Substitutions in a helical minibinder against a DUF4160 protein

The target is a DUF4160 domain-containing protein from Bacteroidota: MPKLYEYFGLIFLFYSDDHDPMHLHVRHGDREGIVMLIIVEGNLVELRWRAKRGAAMLNEKEQREAEAFVRAMKSDIVAKWTAFYVEHKRIKPERITRRIK

The starting binder has 89 residues: SRRERRRRMRELKRQMDKLLSEISFFVKHIQRFKRRLREENGGDDDIDDDEVERRFFRENPRFSEQEYLRLKREYRRAKREYERLERQQ

Folding the sequences together gives this model.
């Protein structure tokens, strides 16, 4: 299961599962959530969270930080999703060291 | 012109989105199939993804491999053209 980003303690990953629509797993320590990206005509119109079975959910601050990150990185996330699931390419994790507002 | 280039890029983006949605439908079922194969093999995750796809279409003929390959070709073409226009800005 490839890691995509490390961002101030948040770890973003793809899992090989059958969820639809596009999903990211977001982890901080023992807490984890799944964020669904709803994209319409190239625009990210909604982010929707789901609990990961067997893990405590991210707290509100972590969710807000993850949402800001996902909105800023949407195009790169789509590119990584396509590379991994459609082209069967390996993903190099990126460590992001600058805060995204 | 710059205006024509931007209009074409917006059109390509819409096309890419529609194609990704259709591709995602296939990916969902292929990944579900892969999960079943892993469970049958004791959780081992060493199956080559290209082989998983070949088996999926062979064992699930209600899904058209030709349609999936067409969608991927169209997506790649649209993406290449979008990137080409983007570099011209």
């Amino acid at each position: 299961m490839p890691k995509l980003y490390e961002y101030f303690g948040l770890i973003f990953l793809f899992y090989s599962d059958d969820h639809d629509p596009m999903h990211l797993h977001v982890r901080h320590g023992d807490r984890e959530g799944i964020v669904m990206l709803i994209i319409v005509e190239g625009n990210l119109v909604e982010l929707r969270w789901r609990a990961k079975r067997g893990a405590a959910m991210l707290n509100e601050k972590e969710q807000r930080e993850a949402e800001a990150f996902v909105r800023a990185m949407k195009s790169d996330i789509v590119a990584k999703w396509t590379a991994f699931y459609v082209e069967h390419k390996r993903i190099k994790p990126e460590r992001i060291t600058r805060r995204i507002k | 012109s710059r205006r024509e280039r931007r209009r074409r890029m917006r059109e390509l983006k819409r096309q890419m989105d529609k194609l990704l949605s259709e591709i995602s439908f296939f990916v969902k079922h292929i990944q579900r199939f892969k999960r079943r194969l892993r469970e049958e093999n004791g959780g081992d995750d060493d199956i080559d993804d290209d082989e998983v796809e070949r088996r999926f279409f062979r064992e699930n003929p209600r899904f058209s491999e030709q349609e999936y390959l067409r969608l991927k070709r169209e997506y790649r073409r649209a993406k290449r053209e979008y990137e080409r226009l983007e570099r011209q800005q």

The target site includes a helical stretch bearing Trp81, Thr82, Tyr85, Val86 and Glu87, with His88 just beyond. Nearby lie a turn at Glu41 and Gly42 and an acidic loop from Asp17 to Asp20. The binder's first helix spans much of this surface, its second meets His88, and its third meets Val86 and Glu87. All structures and binding effects here are computed estimates, untested by experiment. Each trial modifies the incumbent, the best binder so far, and substitutions always name binder residues.

Trial 1 combines Arg14Glu, Asp49Asn and Arg76Thr. Arg14 rests against target Glu41, Asp49 against His88, and Arg76 forms a salt bridge with Glu87. The modelled interaction gets much weaker. The binder shifts, and although Asn49 still meets His88, the other two new residues make no steady contact. Removing positive charges beside target glutamates may contribute.

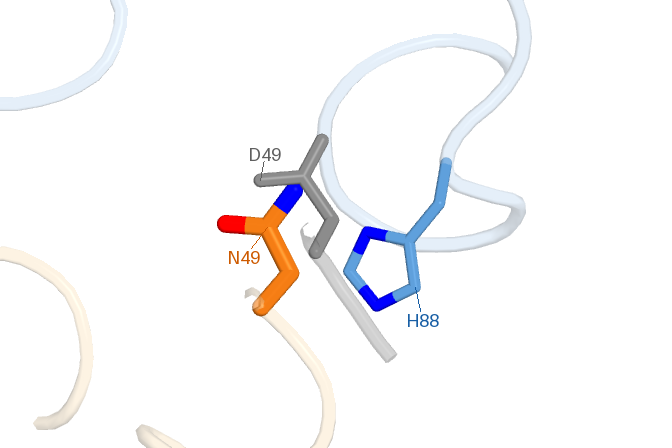
Asp49Asn beside target His88, with the old side chain gray, the new one orange and target residues blue. Throughout, dashed lines are the polar contacts of just the one model drawn; the discussion ignores those that don't recur across predictions.

Trial 2 makes Asp17Glu, Arg32Tyr and Glu53Lys. Binder Asp17 hydrogen-bonds to the backbone of target Glu41 and Gly42, Arg32 has no steady partner, and Glu53 hydrogen-bonds to His88. The modelled interaction is much weaker, and the binder has no reliable placement. Two hydrogen-bonding residues change together, so neither can be singled out.

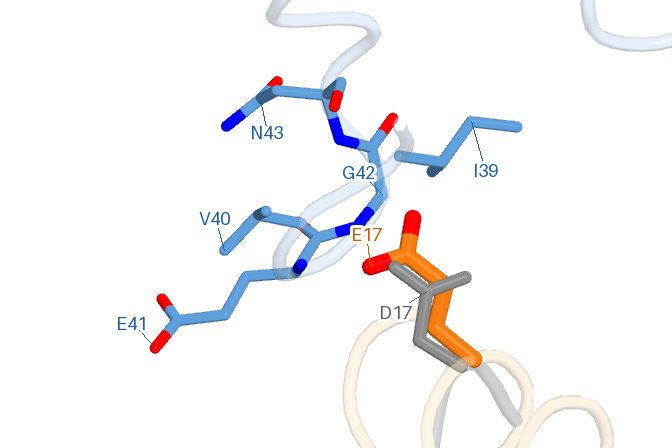
Asp17Glu, overlaid on the earlier pose, near target Glu41 and Gly42.

Trial 3 tests Arg14Asp alone, replacing the arginine that lies against target Glu41. The modelled interaction weakens. Asp14 finds no steady partner, and binder Asp17 loses its hold on Glu41 too. A long, positive side chain probably suits this acidic neighbor better than a short, negative one.

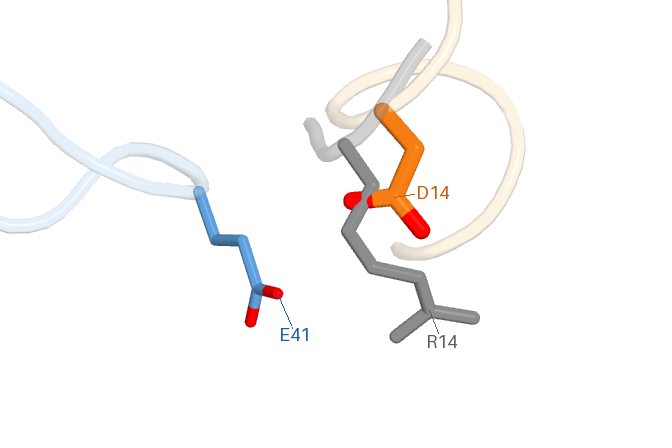
Arg14Asp beside target Glu41.

Trial 4 makes Lys28Glu, at a lysine touching target Asp20. The result is a weaker modelled interaction. Glu28 lies against target His19 and hydrogen-bonds to its backbone, but it also brings negative charge to a loop rich in aspartates. That mismatch plausibly outweighs the new bond.

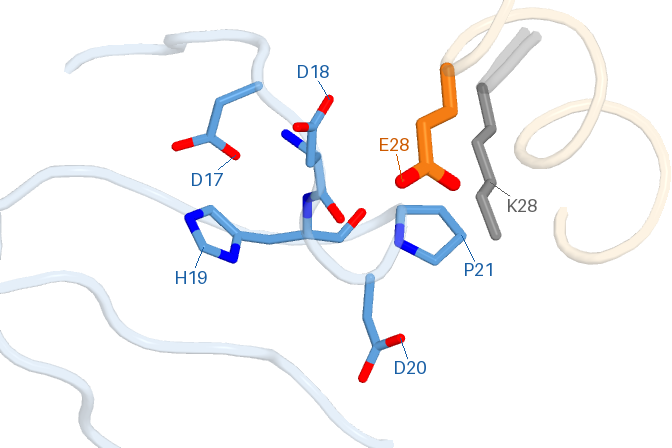
Lys28Glu near target Asp18, His19 and Asp20.

Trial 5 joins Leu20Ile, Ser24Thr and Tyr68Ala. Leu20 grazes target Val78, Trp81 and Thr82, Ser24 sits against Trp81, and Tyr68 brushes Val86. The modelled interaction becomes much weaker. Ile20 packs more closely and Thr24 keeps Trp81, but Ala68 loses touch, and binder Arg14 and Asp17 lose contacts with Glu41. Isoleucine and threonine branch close to the backbone, which may sit poorly in this helix.

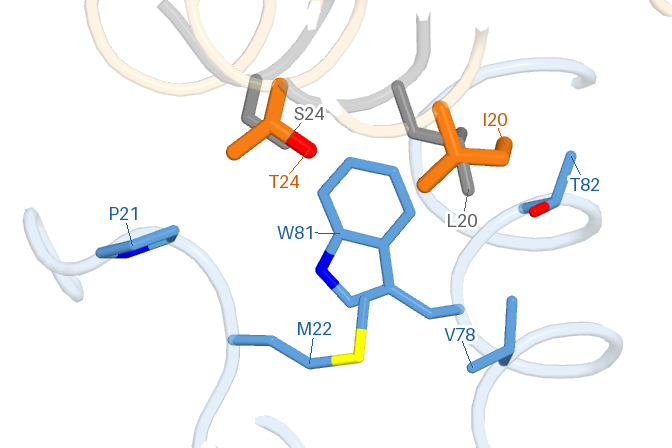
Leu20Ile and Ser24Thr facing target Val78, Trp81 and Thr82.

Trial 6 brings Asp17Phe, Asp50Leu and Tyr68Leu. The aspartates hydrogen-bond to the target's Glu41–Gly42 backbone and His88, respectively, while Tyr68 skims Val86. The modelled interaction gets weaker. In a shifted pose, Phe17 lies against target Ile39, Gly42 and Val78, Leu50 meets His88, and Leu68 has no steady contact. The new hydrophobic packing apparently cannot repay what is lost.

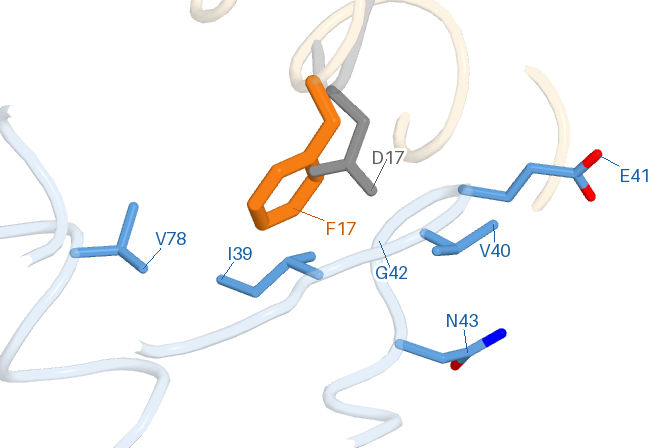
Asp17Phe near target Ile39, Gly42 and Val78.

Trial 7 makes Arg14Gln, Lys34Leu and Arg35Val. Arg14 contacts target Glu41, Lys34 has no steady partner, and Arg35 just reaches Asp18. Here the modelled interaction weakens greatly, and no dependable pose emerges. Stripping positive charge from a helix facing acidic patches is a possible cause.

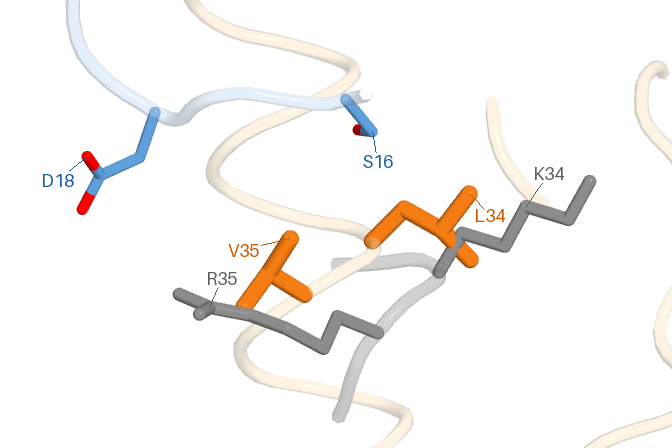
Arg35Val and Lys34Leu near target Ser16 and Asp18.

Trial 8 combines Asp50Glu, Glu53Arg and Tyr75Phe. Both acidic residues hydrogen-bond to target His88, and Tyr75 lightly touches Thr82. The modelled interaction is much weaker, with the binder's position uncertain. The charge reversal at 53 is a suspect, since arginine cannot accept a hydrogen bond as glutamate does.

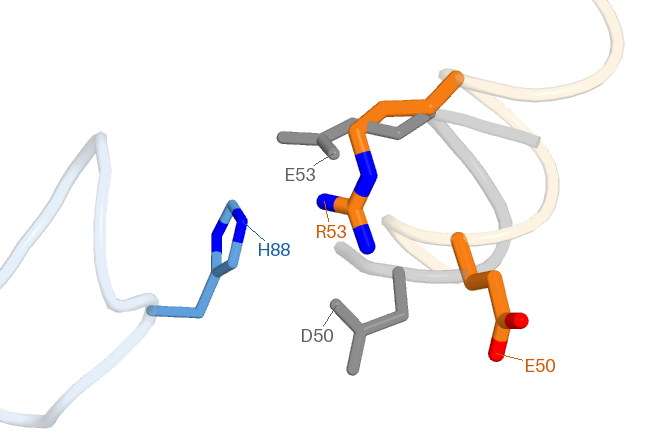
Glu53Arg and Asp50Glu around target His88.

Trial 9 tests Arg76Tyr, replacing the salt-bridge partner of target Glu87. The modelled interaction gets stronger, and this design becomes the incumbent. Tyr76 both hydrogen-bonds to Glu87 and packs against it, while binder Leu20 settles onto Trp81. The rigid ring may offer a better-fitting surface than flexible arginine while preserving a polar link.

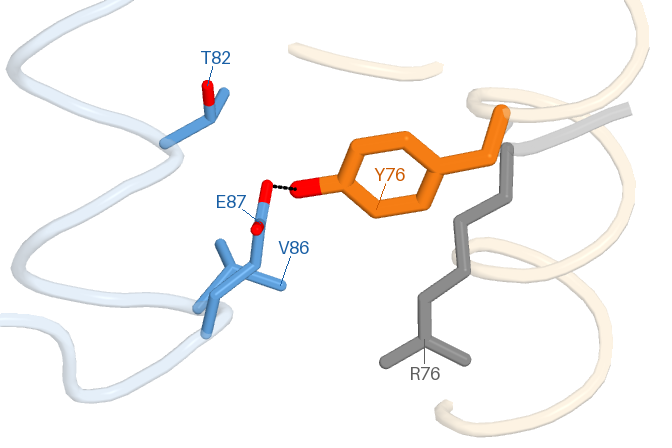
Arg76Tyr near target Thr82, Val86 and Glu87.

Trial 10 makes Lys28Gln, Gln31Ser and Glu53Pro. In the new incumbent, Lys28 touches target Asp18, Gln31 rests on Tyr85, and Glu53 bonds to His88. A much weaker modelled interaction follows, without a trustworthy pose. Proline removes the acidic group and may distort the second helix, though the other substitutions could also matter.

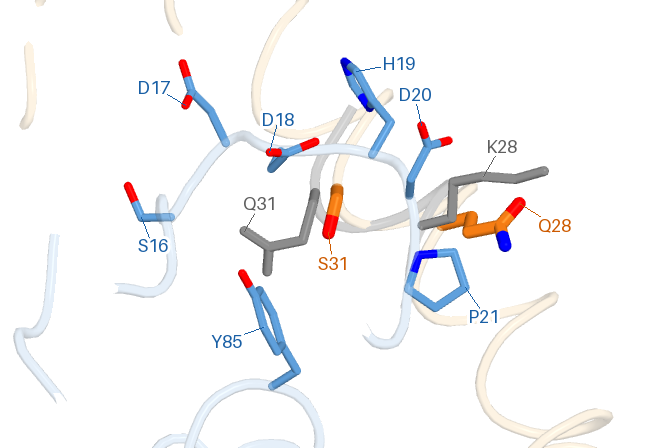
Lys28Gln and Gln31Ser near target Asp18 and Tyr85.

Trial 11 combines Lys13Gln, Arg32Lys and Tyr76Arg. Lys13 touches target Gly42 near the like charge of Lys74, Arg32 now forms a salt bridge with Asp18, and Tyr76 engages Glu87. The modelled interaction weakens. Gln13 hydrogen-bonds to the Gly42 backbone and Arg76 restores its salt bridge, but Lys32 loses Asp18 and binder Tyr75 leaves Thr82. Undoing the earlier gain at 76 probably explains at least part of the decline.

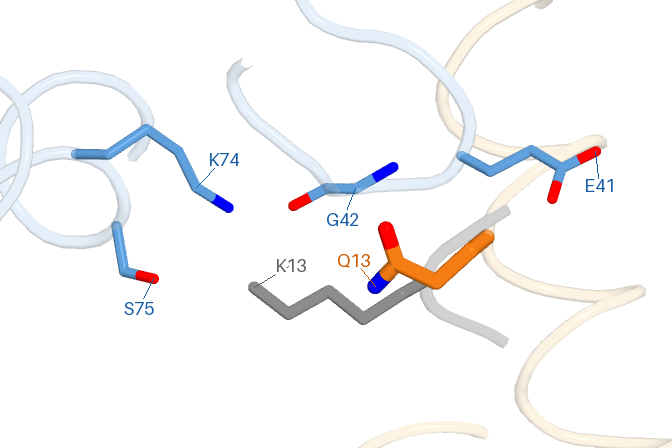
Lys13Gln near target Glu41, Gly42 and Lys74.

Trial 12 makes Asp50Phe, at a hydrogen-bond partner of target His88. The modelled interaction is essentially unchanged, so the incumbent stays. Phe50 packs against the histidine, suggesting that ring contact can stand in for this hydrogen bond.

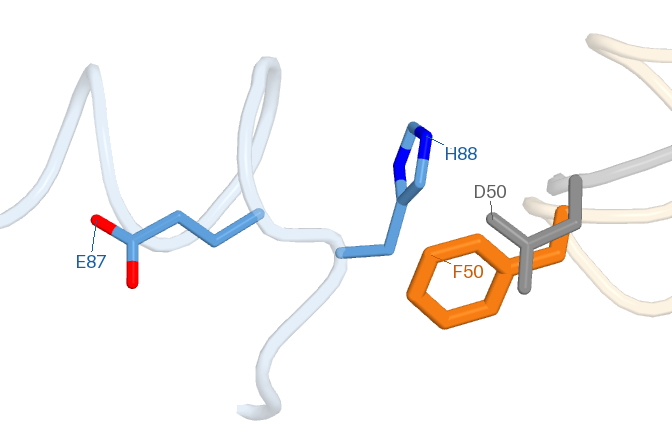
Asp50Phe near target Glu87 and His88.

Trial 13 tests Glu53Lys alone, changing the other residue that hydrogen-bonds to target His88. The modelled interaction gets much weaker, and no reliable pose remains. Histidine probably needs a hydrogen-bond acceptor here, which lysine cannot supply. This substitution could by itself account for the result of trial 2.

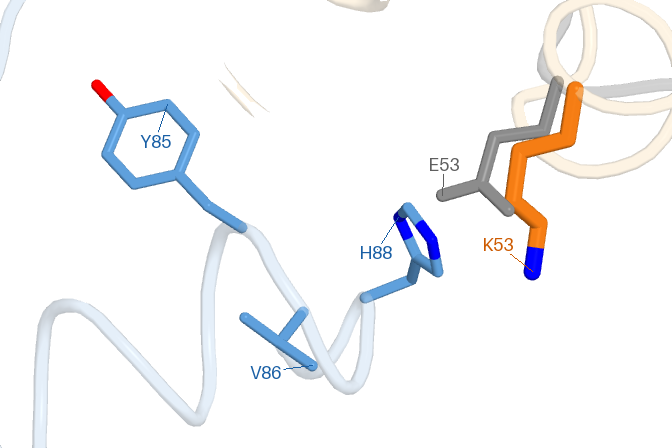
Glu53Lys near target Tyr85, Val86 and His88.

Trial 14 brings Phe25Tyr, Arg35Tyr and Tyr68Val. Phe25 grazes target Asp20, and Tyr68 grazes Tyr85 and Val86. Arg35 now bonds to the backbone of target Ser16 and forms a salt bridge with Asp18. The modelled interaction is far weaker and the placement unresolved. Losing arginine beside the acidic loop is a plausible but unisolated cause.

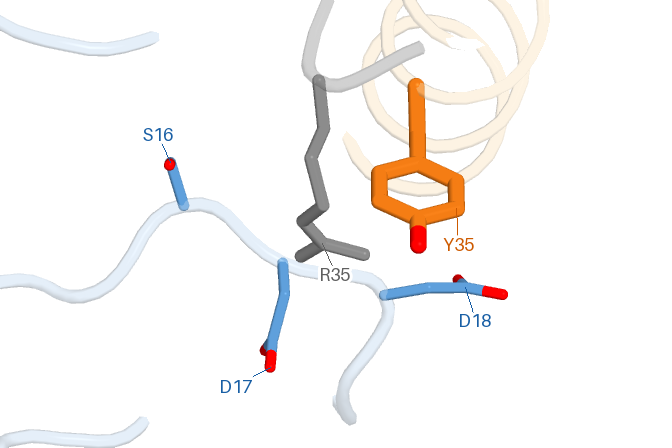
Arg35Tyr near target Ser16, Asp17 and Asp18.

Trial 15 makes Ser21His, at a position with no steady target contact. The modelled interaction stays about the same, and the substitution is not kept. His21 finds no steady partner either, consistent with a tolerant spot at the interface's edge.

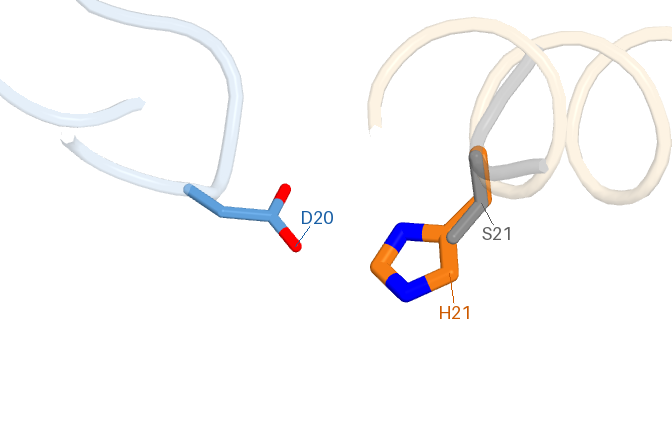
Ser21His near target Asp20.

Trial 16 combines Ser24Trp, Phe25Glu and Tyr76Arg, whose original residues touch target Trp81, Asp20 (lightly) and Glu87. The modelled interaction weakens sharply. Trp24 meets Trp81, Glu25 has no steady partner, and Arg76 pairs with Glu87. The binder shifts, pulling its Leu20 off Trp81 and its Arg14 off Glu41. Crowding by tryptophan may add to the cost of giving up Tyr76.

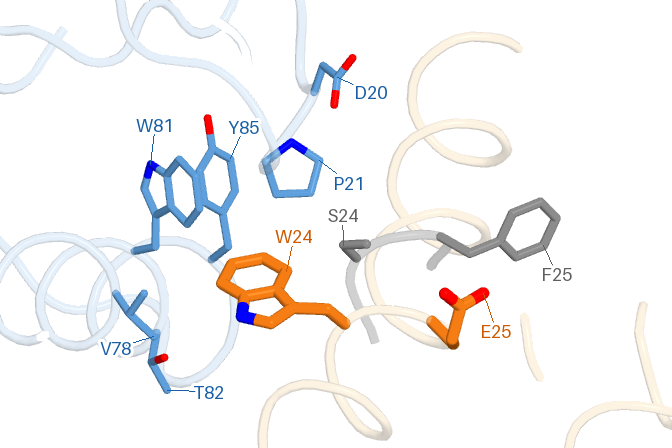
Ser24Trp and Phe25Glu near target Asp20, Trp81 and Tyr85.

Trial 17 makes Lys13Arg, Arg14Gln and Tyr68Gly. The old residues touch target Gly42, Glu41 and, faintly, Tyr85 and Val86. The modelled interaction gets weaker. None of the replacements holds a steady contact, and the bonds from binder Arg32 to Asp18 and Asp50 to His88 disappear. The loss of Arg14 may again matter, and glycine could loosen the third helix.

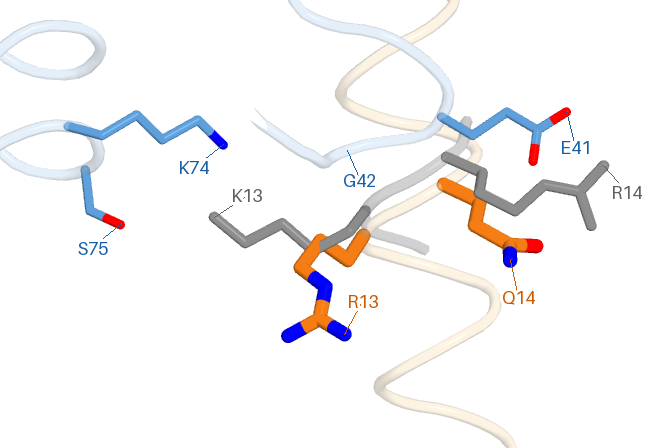
Lys13Arg and Arg14Gln near target Glu41, Gly42 and Lys74.

Trial 18 joins Lys13Gln, Ser21His and Ser24Gln. Lys13 touches target Gly42 near Lys74, Ser21 has no steady partner, and Ser24 meets Trp81. The modelled interaction strengthens, and all three pass into the new incumbent. Gln13 brushes Glu41 and Gly42, His21 brushes Ile39, and Gln24 lies against Trp81. Relief of repulsion from Lys74 and a longer side chain over Trp81 may both help. Ser21His alone was neutral, but the credit cannot be divided further.

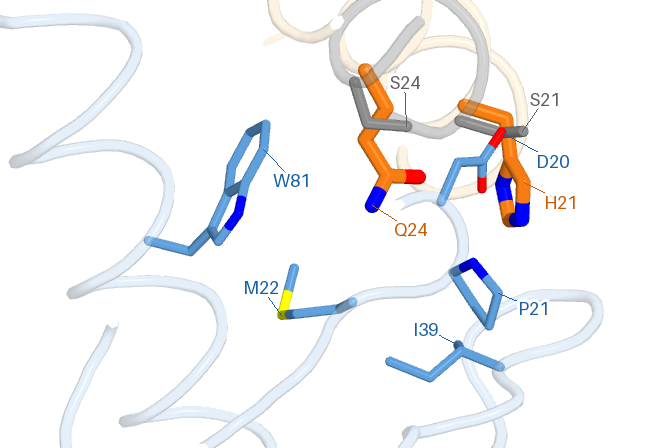
Ser24Gln and Ser21His near target Met22, Ile39 and Trp81.

Trial 19 makes Ile23Met, Glu53Asp and Leu69Glu. Ile23 skims target Trp81 and Val86, Glu53 bonds to His88, and Leu69 has no steady contact. The modelled interaction barely changes, and the incumbent stands. Met23 packs against Val86, Glu69 stays unengaged, and Asp53 keeps the His88 hydrogen bond, although binder Asp50 loses its own. Either acidic side chain seems workable at 53.

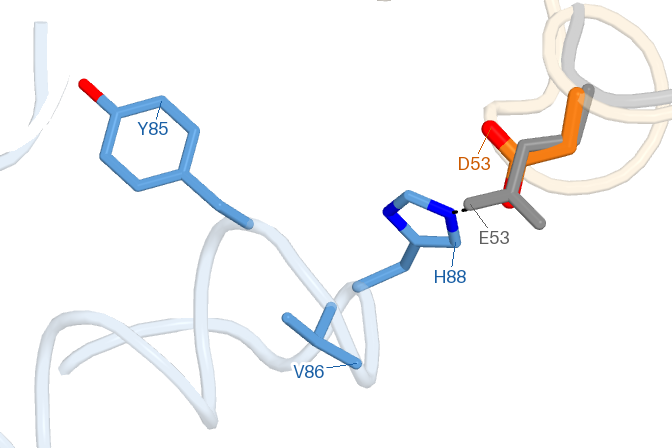
Glu53Asp near target Tyr85, Val86 and His88.

The best design is that of trial 18, with a much stronger modelled interaction than the start and a confidently predicted interface. It carries Lys13Gln, Ser21His, Ser24Gln and Arg76Tyr: SRRERRRRMRELQRQMDKLLHEIQFFVKHIQRFKRRLREENGGDDDIDDDEVERRFFRENPRFSEQEYLRLKREYYRAKREYERLERQQ

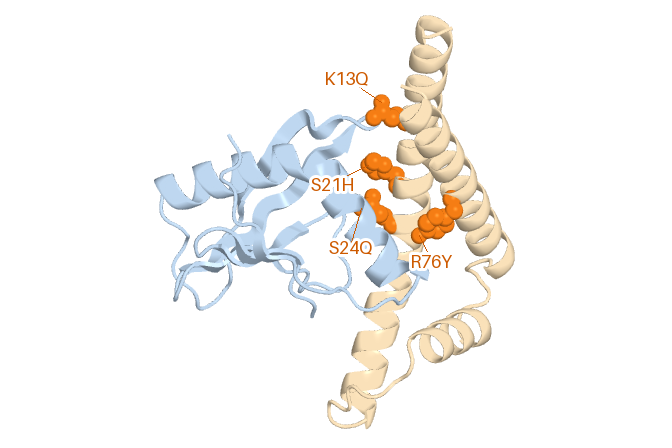
The final complex, with the target pale blue, the binder pale orange and side chains that differ from the start as orange spheres.

The predictions favor an acidic residue at binder position 53, hydrogen-bonded to target His88. Lysine, arginine and proline there all accompany the loss of a reliable pose, whereas position 50 accepts either aspartate or phenylalanine. At 76, they favor tyrosine, which both bonds to and packs against target Glu87.

Along the first helix, the predictions favor Arg14 beside target Glu41, binder Asp17 at that residue's backbone, and positive charge at 28 and 35 toward the acidic loop. Acidic residues at 14 and 28 are best avoided. The support for binder Asp17 and Arg35, for neutral glutamine at 13 and for retaining Tyr68 comes only from combined substitutions.

Between these polar contacts, binder Leu20, Gln24, Val27 and Gln31 cover target Trp81 and Tyr85, while Lys72 and Tyr75 meet Val86 and Thr82. Designs with threonine or tryptophan at 24 fare poorly, though neither is tested alone. Overall, the predictions favor moderately sized side chains over this aromatic patch, with the surrounding charges matched to the target's.